A minibinder against a Chloroflexota nucleotidyl transferase

The surface this binder covers runs along a target helix with aromatic residues at one end and small hydroxyl side chains in the middle, then spreads onto neighbouring strands and an acidic loop. The target is a polymerase nucleotidyl transferase domain-containing protein from an unclassified Chloroflexota bacterium, possibly just one domain of it.

Target sequence: MSQIMLSIILDELRAKVSDLFGEQLESVILYGSHARGDARTDSDIDILIILLYDFDYFQMVNKVSYLTSEISLKYGVVISSAFITKEEFDQLRTPFLINIKQEGILV

Starting binder, 79 residues in three helices: QMSSAFEILEALKEEMKFLSLKEKKKFVKELKDILNELLKELIKKFGPVDEGSWEVLKELTKMETIVNILELEVKKEEQ

The predicted pose of the binder on its target:
Amino acid sequence: MSQIMLSIILDELRAKVSDLFGEQLESVILYGSHARGDARTDSDIDILIILLYDFDYFQMVNKVSYLTSEISLKYGVVISSAFITKEEFDQLRTPFLINIKQEGILV
Amino acid sequence: QMSSAFEILEALKEEMKFLSLKEKKKFVKELKDILNELLKELIKKFGPVDEGSWEVLKELTKMETIVNILELEVKKEEQ
């Protein structure tokens, strides 16, 4: 996948996520192989969505996975999403979050 | 060893390859029900902030996306 195509996909994702969450959206971070620059053709596009307020994780997964599946089908990719509050992102030091803080790219 | 979401999607399409449209719809619905129950159980047991749950939540959310892609493809087949 070209960097131009990745940029187009990420722009559409950012716009739709922003419409969905409005002022609750703090940021969207690209992580994983696409952020590191070692992605294969079939690599997932890994996204962390950072929200300002507490949320019901189950409802959030269902809502966002539908949105990401539409984009995924449109472009022939797979977008994988995770969610966290800004407070948790800033305070937690799990291996998962440490890697994202080191390699993540603001979308 | 670890399969990409794309490889998982293609494997599921291969499993569905010879199913009728009715059977494909049932297969996708059953997958969605299983994933939703697993996600509910994970959130109930660990909560979203537990270190171990982040990796599993990510994988379940990936599976939710994959199954939704399959559902959209099956709906297109109905047309």

Every structure and every effect on binding here is computed rather than measured. Each mutant is compared with the parent sequence, meaning the best design up to that point.

The binder's third helix carries a tryptophan at position 54. What does W54→R do? Result: the mutation is predicted to be neutral, and the parent sequence stays. Tryptophan lies against target A82, F83, I84 and F96, whereas arginine keeps only F96, and a few contacts elsewhere lapse. That broad aromatic footprint apparently contributes less than its size suggests.

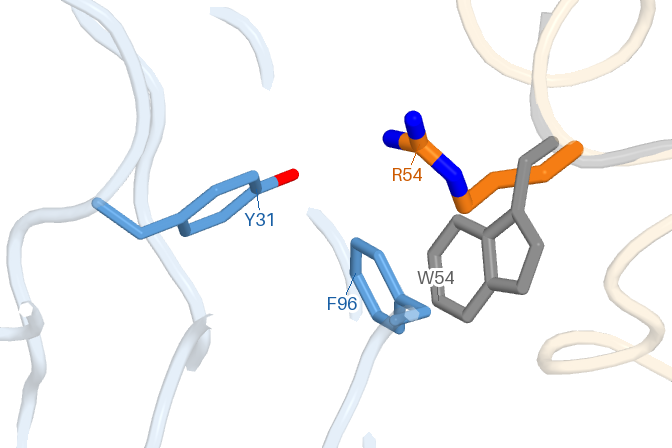
W54→R near target Y31 and F96, the old binder overlaid on the new pose, with the old side chain gray, the new one orange and target residues blue. The close-ups each come from a single predicted structure, whose polar contacts are dashed; the text follows the consensus of the predictions, so the two can differ.

What about K76→W, near the end of the same helix? Result: predicted affinity is much lower. The lysine only grazes target L73, and the mutant cannot be placed on the target with any confidence. There are therefore no reliable new contacts from which to read a cause.

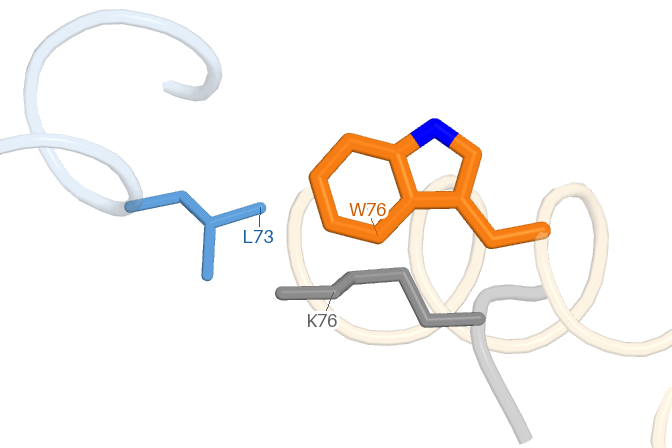
K76→W beside target L73.

How does T65→E, in the middle of the third helix, fare? Result: predicted affinity is higher, and this mutant becomes the parent sequence. Threonine hydrogen-bonds to target T68 and rests on S69. Glutamate bonds to target S65, T68, S72 and the backbone of S69, while also reaching I79. A long side chain ending in a hydrogen-bond acceptor seems well matched to this cluster of hydroxyls.

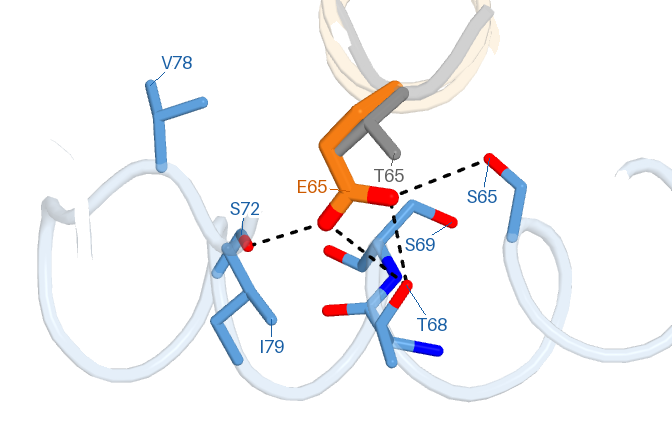
T65→E among target S65, T68, S69, S72, V78 and I79.

What follows from E65→V at that position? Result: the mutation is predicted to be deleterious. Valine touches target S69 and makes a backbone hydrogen bond to it, but glutamate's bonds to target S65, T68 and S72 disappear. Short and nonpolar, valine has nothing to offer those hydroxyls, which probably accounts for the decline.

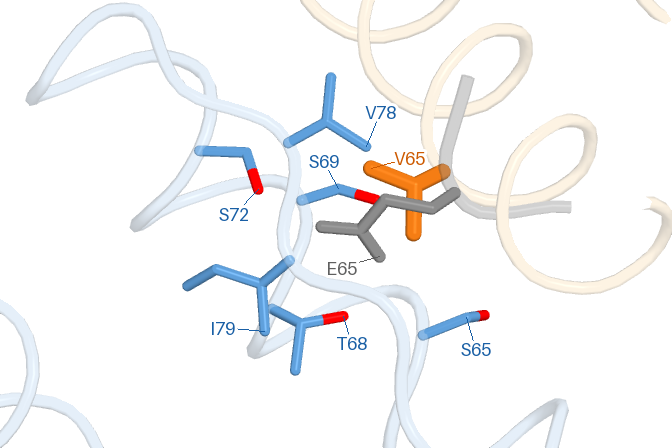
E65→V with target S65, T68, S69, S72, V78 and I79.

Binder position 62 faces the acidic loop. How does K62→Y compare? Result: the mutant has lower predicted affinity. Lysine forms a salt bridge with target D44. Tyrosine lies against D44 and V78 but has no charge to pair, and binder E65 also loses its bond to target S65. The added packing seems a poor exchange for the ion pair.

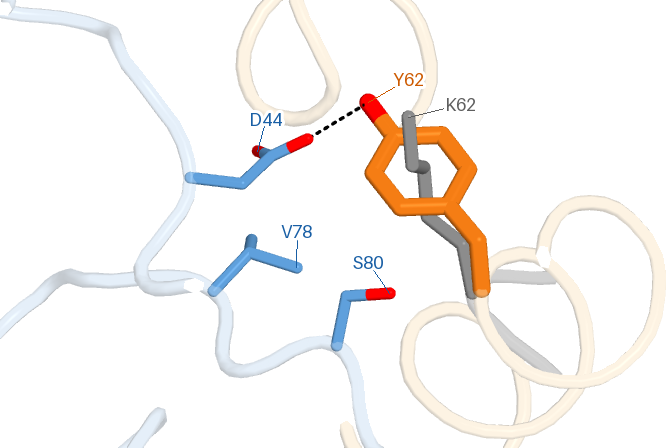
K62→Y near target D44, V78 and S80.

What happens with N68→D, further along the third helix? Result: it is predicted to be strongly deleterious. Aspartate keeps asparagine's hydrogen bond to target S65, although binder E65 loses its own bond to that serine. The contacts hardly explain so large a drop. One possibility is that a second negative charge is unwelcome so near E65.

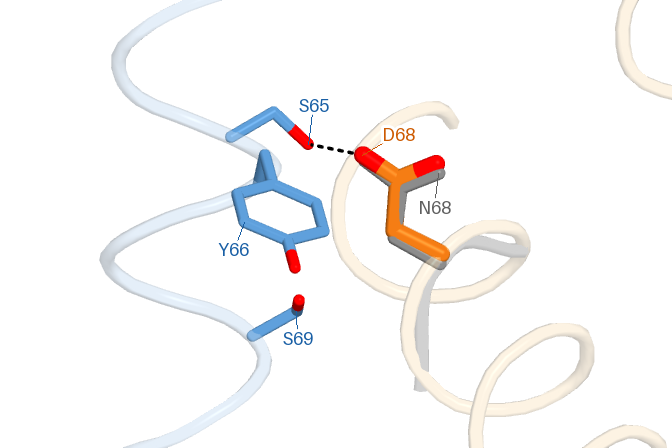
N68→D beside target S65, Y66 and S69.

Does E51→T, at the start of the third helix, make a difference? Result: predicted affinity is essentially unchanged, so the parent sequence stands. Glutamate just brushes target P95, while threonine settles against T94. One light contact replaces another, suggesting some freedom at this edge of the interface.

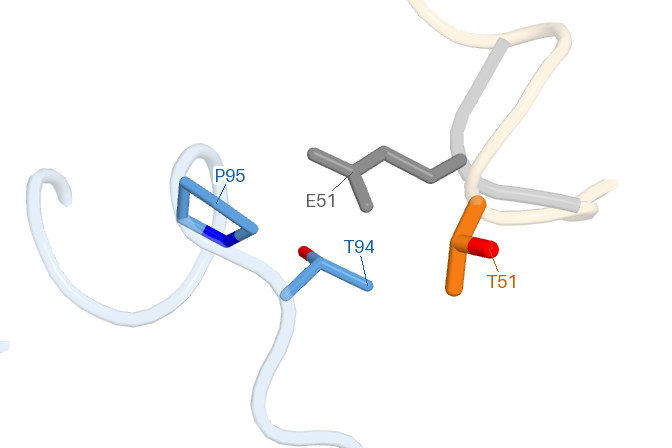
E51→T next to target T94 and P95.

In the binder's second helix, N36 lies against target F58. What is the effect of N36→F? Result: predicted affinity is far lower. Phenylalanine also touches F58, and binder W54 gains a contact with target L48, so lost contacts are not the explanation. Perhaps this spot needs a small polar side chain, despite its aromatic neighbour.

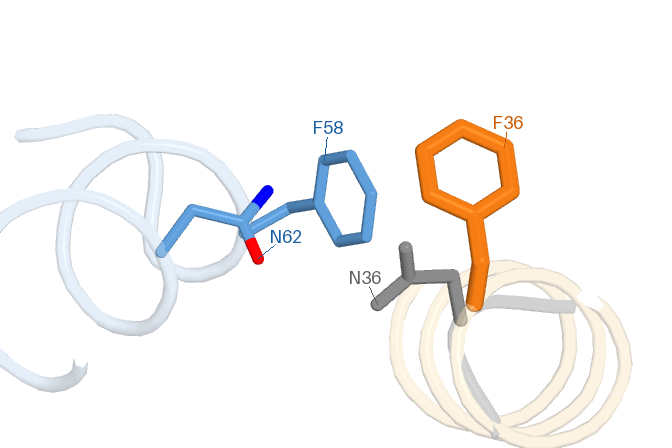
N36→F with target F58 and N62.

Back in the third helix, what does E65→L give? Result: a lower predicted affinity. Leucine touches target S69 and S72 but makes none of glutamate's hydrogen bonds. Binder I69 and L72 lose some of their packing on the same helix too. More hydrophobic bulk than valine apparently still cannot stand in for a carboxylate.

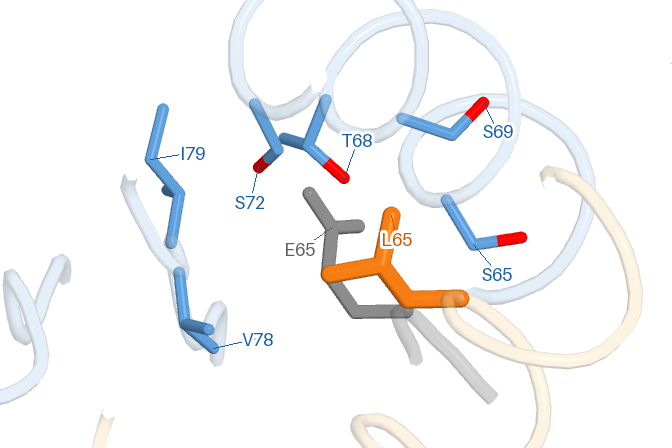
E65→L among target S65, T68, S69, S72, V78 and I79.

How does the binder respond to N68→Y? Result: the mutation is predicted to be beneficial and is carried forward. Asparagine bonds to target S65, whereas tyrosine lies across S65 and Y66 and hydrogen-bonds to target N62. An uncharged ring with a polar tip plausibly covers more of this helix. Binder E65 loses its bond to target S65 here as it did with aspartate, so that loss alone cannot decide the outcome.

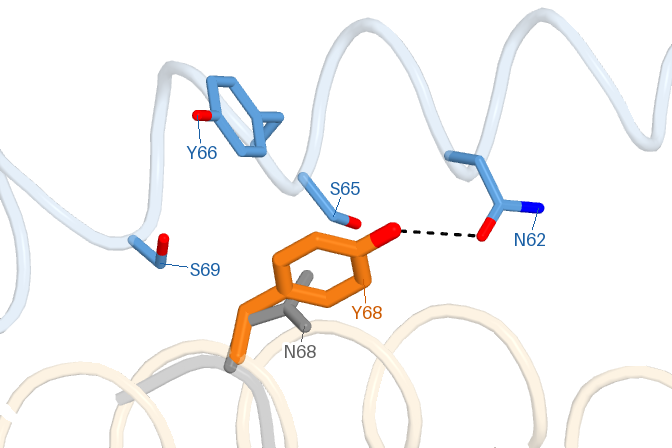
N68→Y with target N62, S65, Y66 and S69.

With tyrosine now at binder position 68, what does E65→V do? Result: predicted affinity is again lower. Valine touches target S65 and S69 but gives up the hydrogen bonds to T68, S72 and the S69 backbone. Binder L39 and E64 also come away from target V61. The preference for glutamate holds in both backgrounds.

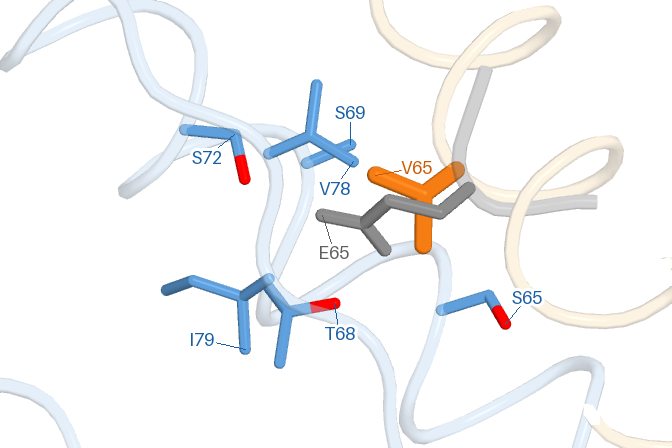
E65→V near target S65, T68, S69, S72, V78 and I79.

In the binder's first helix, E7 sits close to the like charge of target D42. What comes of E7→R? Result: the change is predicted to be deleterious. Arginine removes the like-charge pairing but finds no stable partner on the target, and binder E65 shifts its backbone hydrogen bond from target S69 to I79. These changes give no clear cause, but reversing a charge evidently need not create a salt bridge.

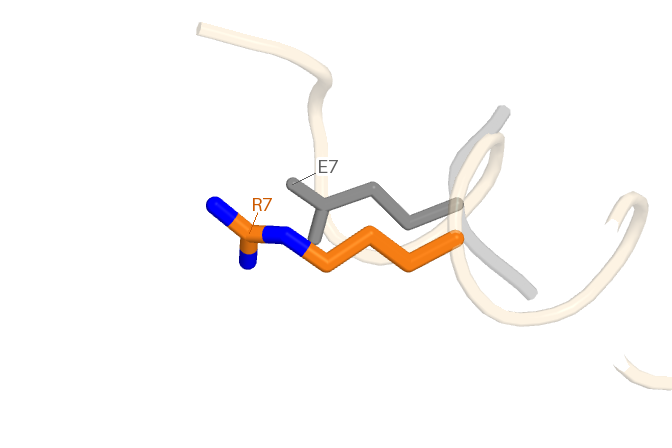
E7→R, the old binder overlaid on the new pose, with no target residue close enough to draw.

What about I43→L, an exchange of isomers in the second helix? Result: predicted affinity is higher, and the leucine joins the parent sequence. Both side chains rest on target Y57 and F58, and elsewhere binder W54 loses touch with target I84. The contacts do not account for the gain. Leucine may fit the two rings more comfortably, and it generally favors helices more than isoleucine does.

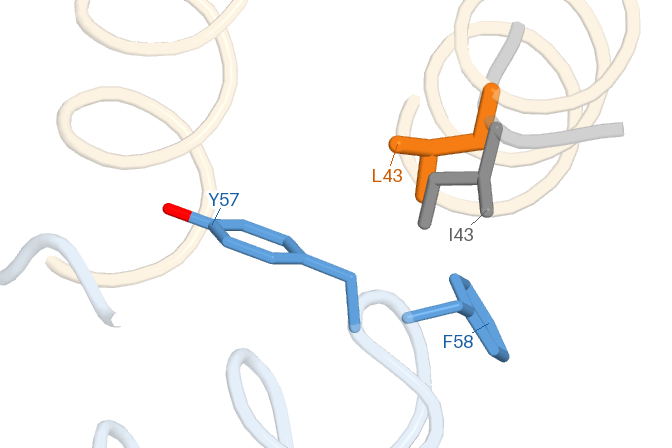
I43→L against target Y57 and F58.

What does T61→S, which removes a methyl group from the third helix, bring about? Result: the mutant's predicted affinity is lower. Threonine rests on target V61, while serine instead hydrogen-bonds to the backbone of target S81. Binder I69 also loses contact with target L73. The small nonpolar contact appears to be worth more than the new bond.

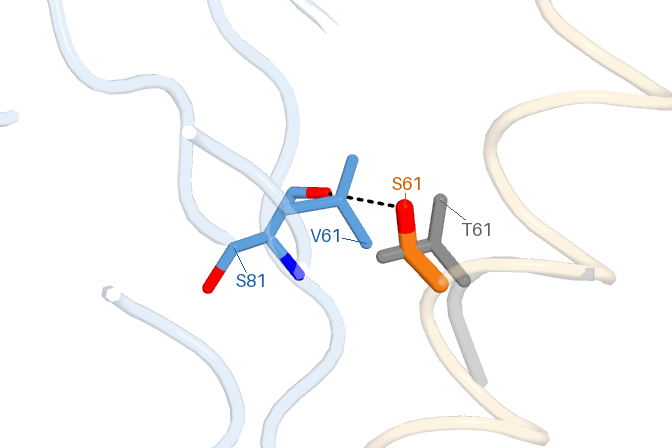
T61→S with target V61 and S81.

Returning to the second helix, how does N36→I fare? Result: it is predicted to be highly deleterious. Isoleucine still touches target F58, but binder Y68 loses its bond to target N62, and binder L57 and I69 part from target Y57 and L73, against small gains elsewhere. With phenylalanine giving a similar outcome, the likely lesson is that greater hydrophobicity does not suit position 36.

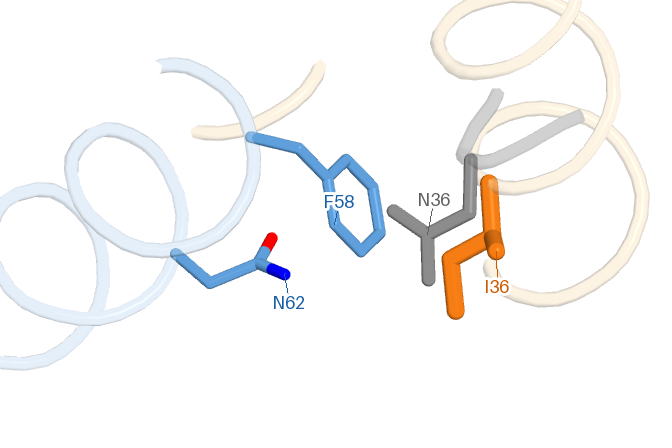
N36→I beside target F58 and N62.

The parent sequence now holds E65, Y68 and L43. What does W54→R do in this setting? Result: predicted affinity is higher, and the arginine is kept. By now tryptophan touches only target A82 and F96, and arginine retains F96. With less tryptophan packing to give up, the exchange may cost less than before, though no new contact explains the gain. A mutation predicted to be neutral in one background can help in another.

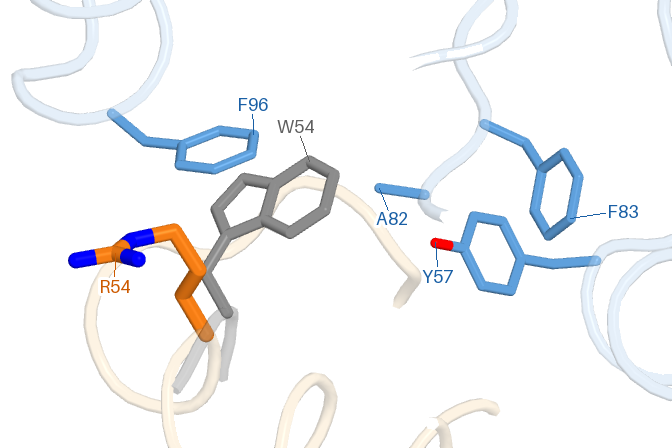
W54→R near target Y57, A82, F83 and F96.

What is the effect of L39→I in the second helix? Result: this mutation is predicted to be deleterious. Leucine spans target F58 and V61, but isoleucine reaches only F58. Among several shifts elsewhere, binder E64 also leaves target V61, and binder Y68 stops packing on target N62. Branching closer to the backbone probably leaves V61 less well covered.

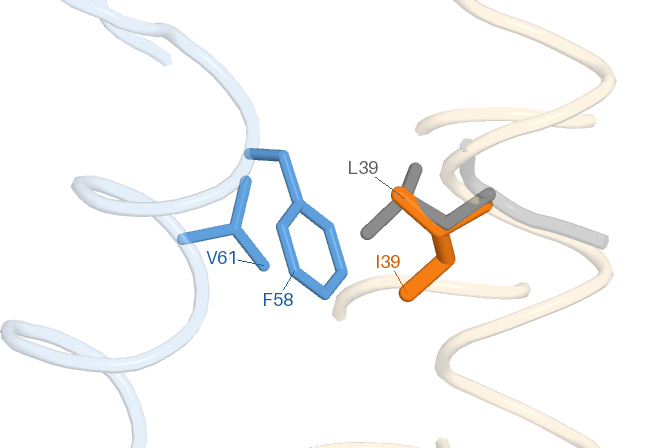
L39→I with target F58 and V61.

And K32→G, earlier in that helix? Result: predicted affinity is much lower. Lysine makes only glancing contact with target N62, and glycine makes no lasting contact at all. Binder E65 loses its bonds to target S65 and the S69 backbone, and binder Y68 its packing on N62. Glycine tends to destabilize helices, so the harm may come through the binder's own structure.

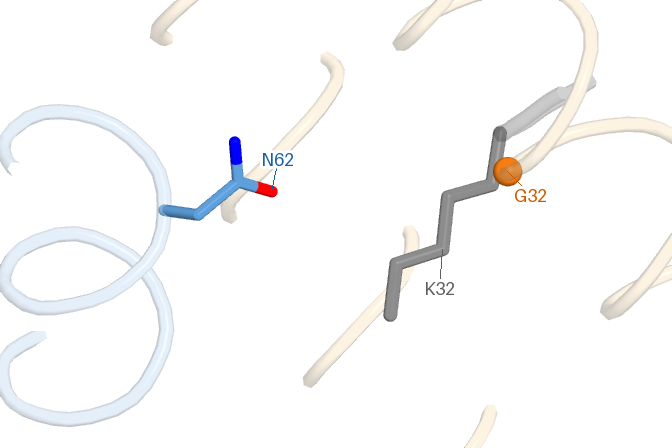
K32→G near target N62.

Binder A5, in the first helix, rests on target V78. What does A5→F do? Result: the mutation is predicted to be strongly deleterious. Phenylalanine keeps the V78 contact, but binder S4, F6 and E7 all move away from target D42, while binder M2 moves onto D42 and V78. The ring seems too large for the space, forcing this end of the binder to sit differently.

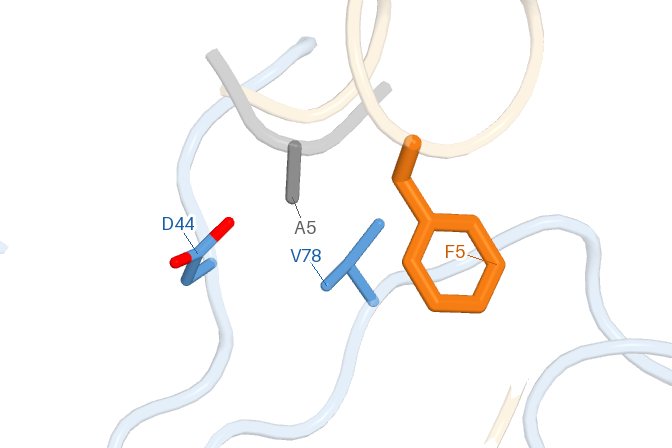
A5→F with target D44 and V78.

The best design overall combines T65→E, N68→Y, I43→L and W54→R. Its predicted affinity is far higher than that of the starting binder, and its interface is modelled with confidence.

Final sequence: QMSSAFEILEALKEEMKFLSLKEKKKFVKELKDILNELLKELLKKFGPVDEGSREVLKELTKMEEIVYILELEVKKEEQ

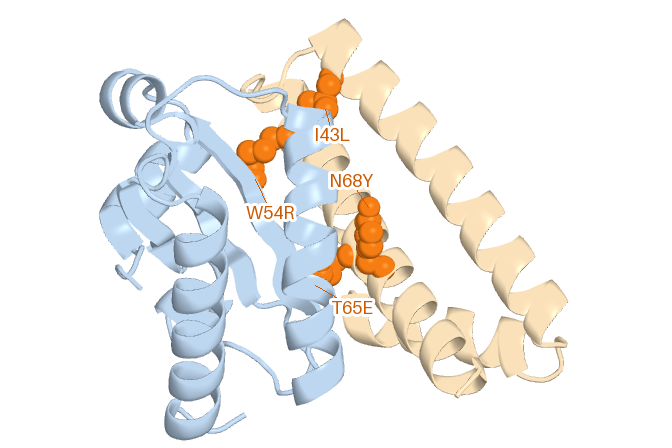
The whole final complex, with the target pale blue, the binder pale orange and the side chains that differ from the start as orange spheres.

What, then, does this target want from a binder? Along its central helix, the predictions favor glutamate at binder position 65 to engage the hydroxyls of target S65, T68 and S72, and tyrosine at 68 to cover target N62, S65 and Y66. Over target Y57, F58 and V61, they favor leucines at binder positions 39 and 43, threonine at 61 and the polar asparagine at 36. At the acidic loop, they favor lysine at 62 to pair with target D44, and a side chain as small as alanine at 5 against target V78. Near target F96, arginine at 54 is preferred once the other gains are in place, while position 51 accepts glutamate or threonine.

The predictions argue against nonpolar replacements at binder positions 36 and 65, aspartate at 68, bulky rings at 5 and 76, arginine at 7 and glycine at 32. Even positions that scarcely meet the target call for care, since some of the largest predicted losses arise there.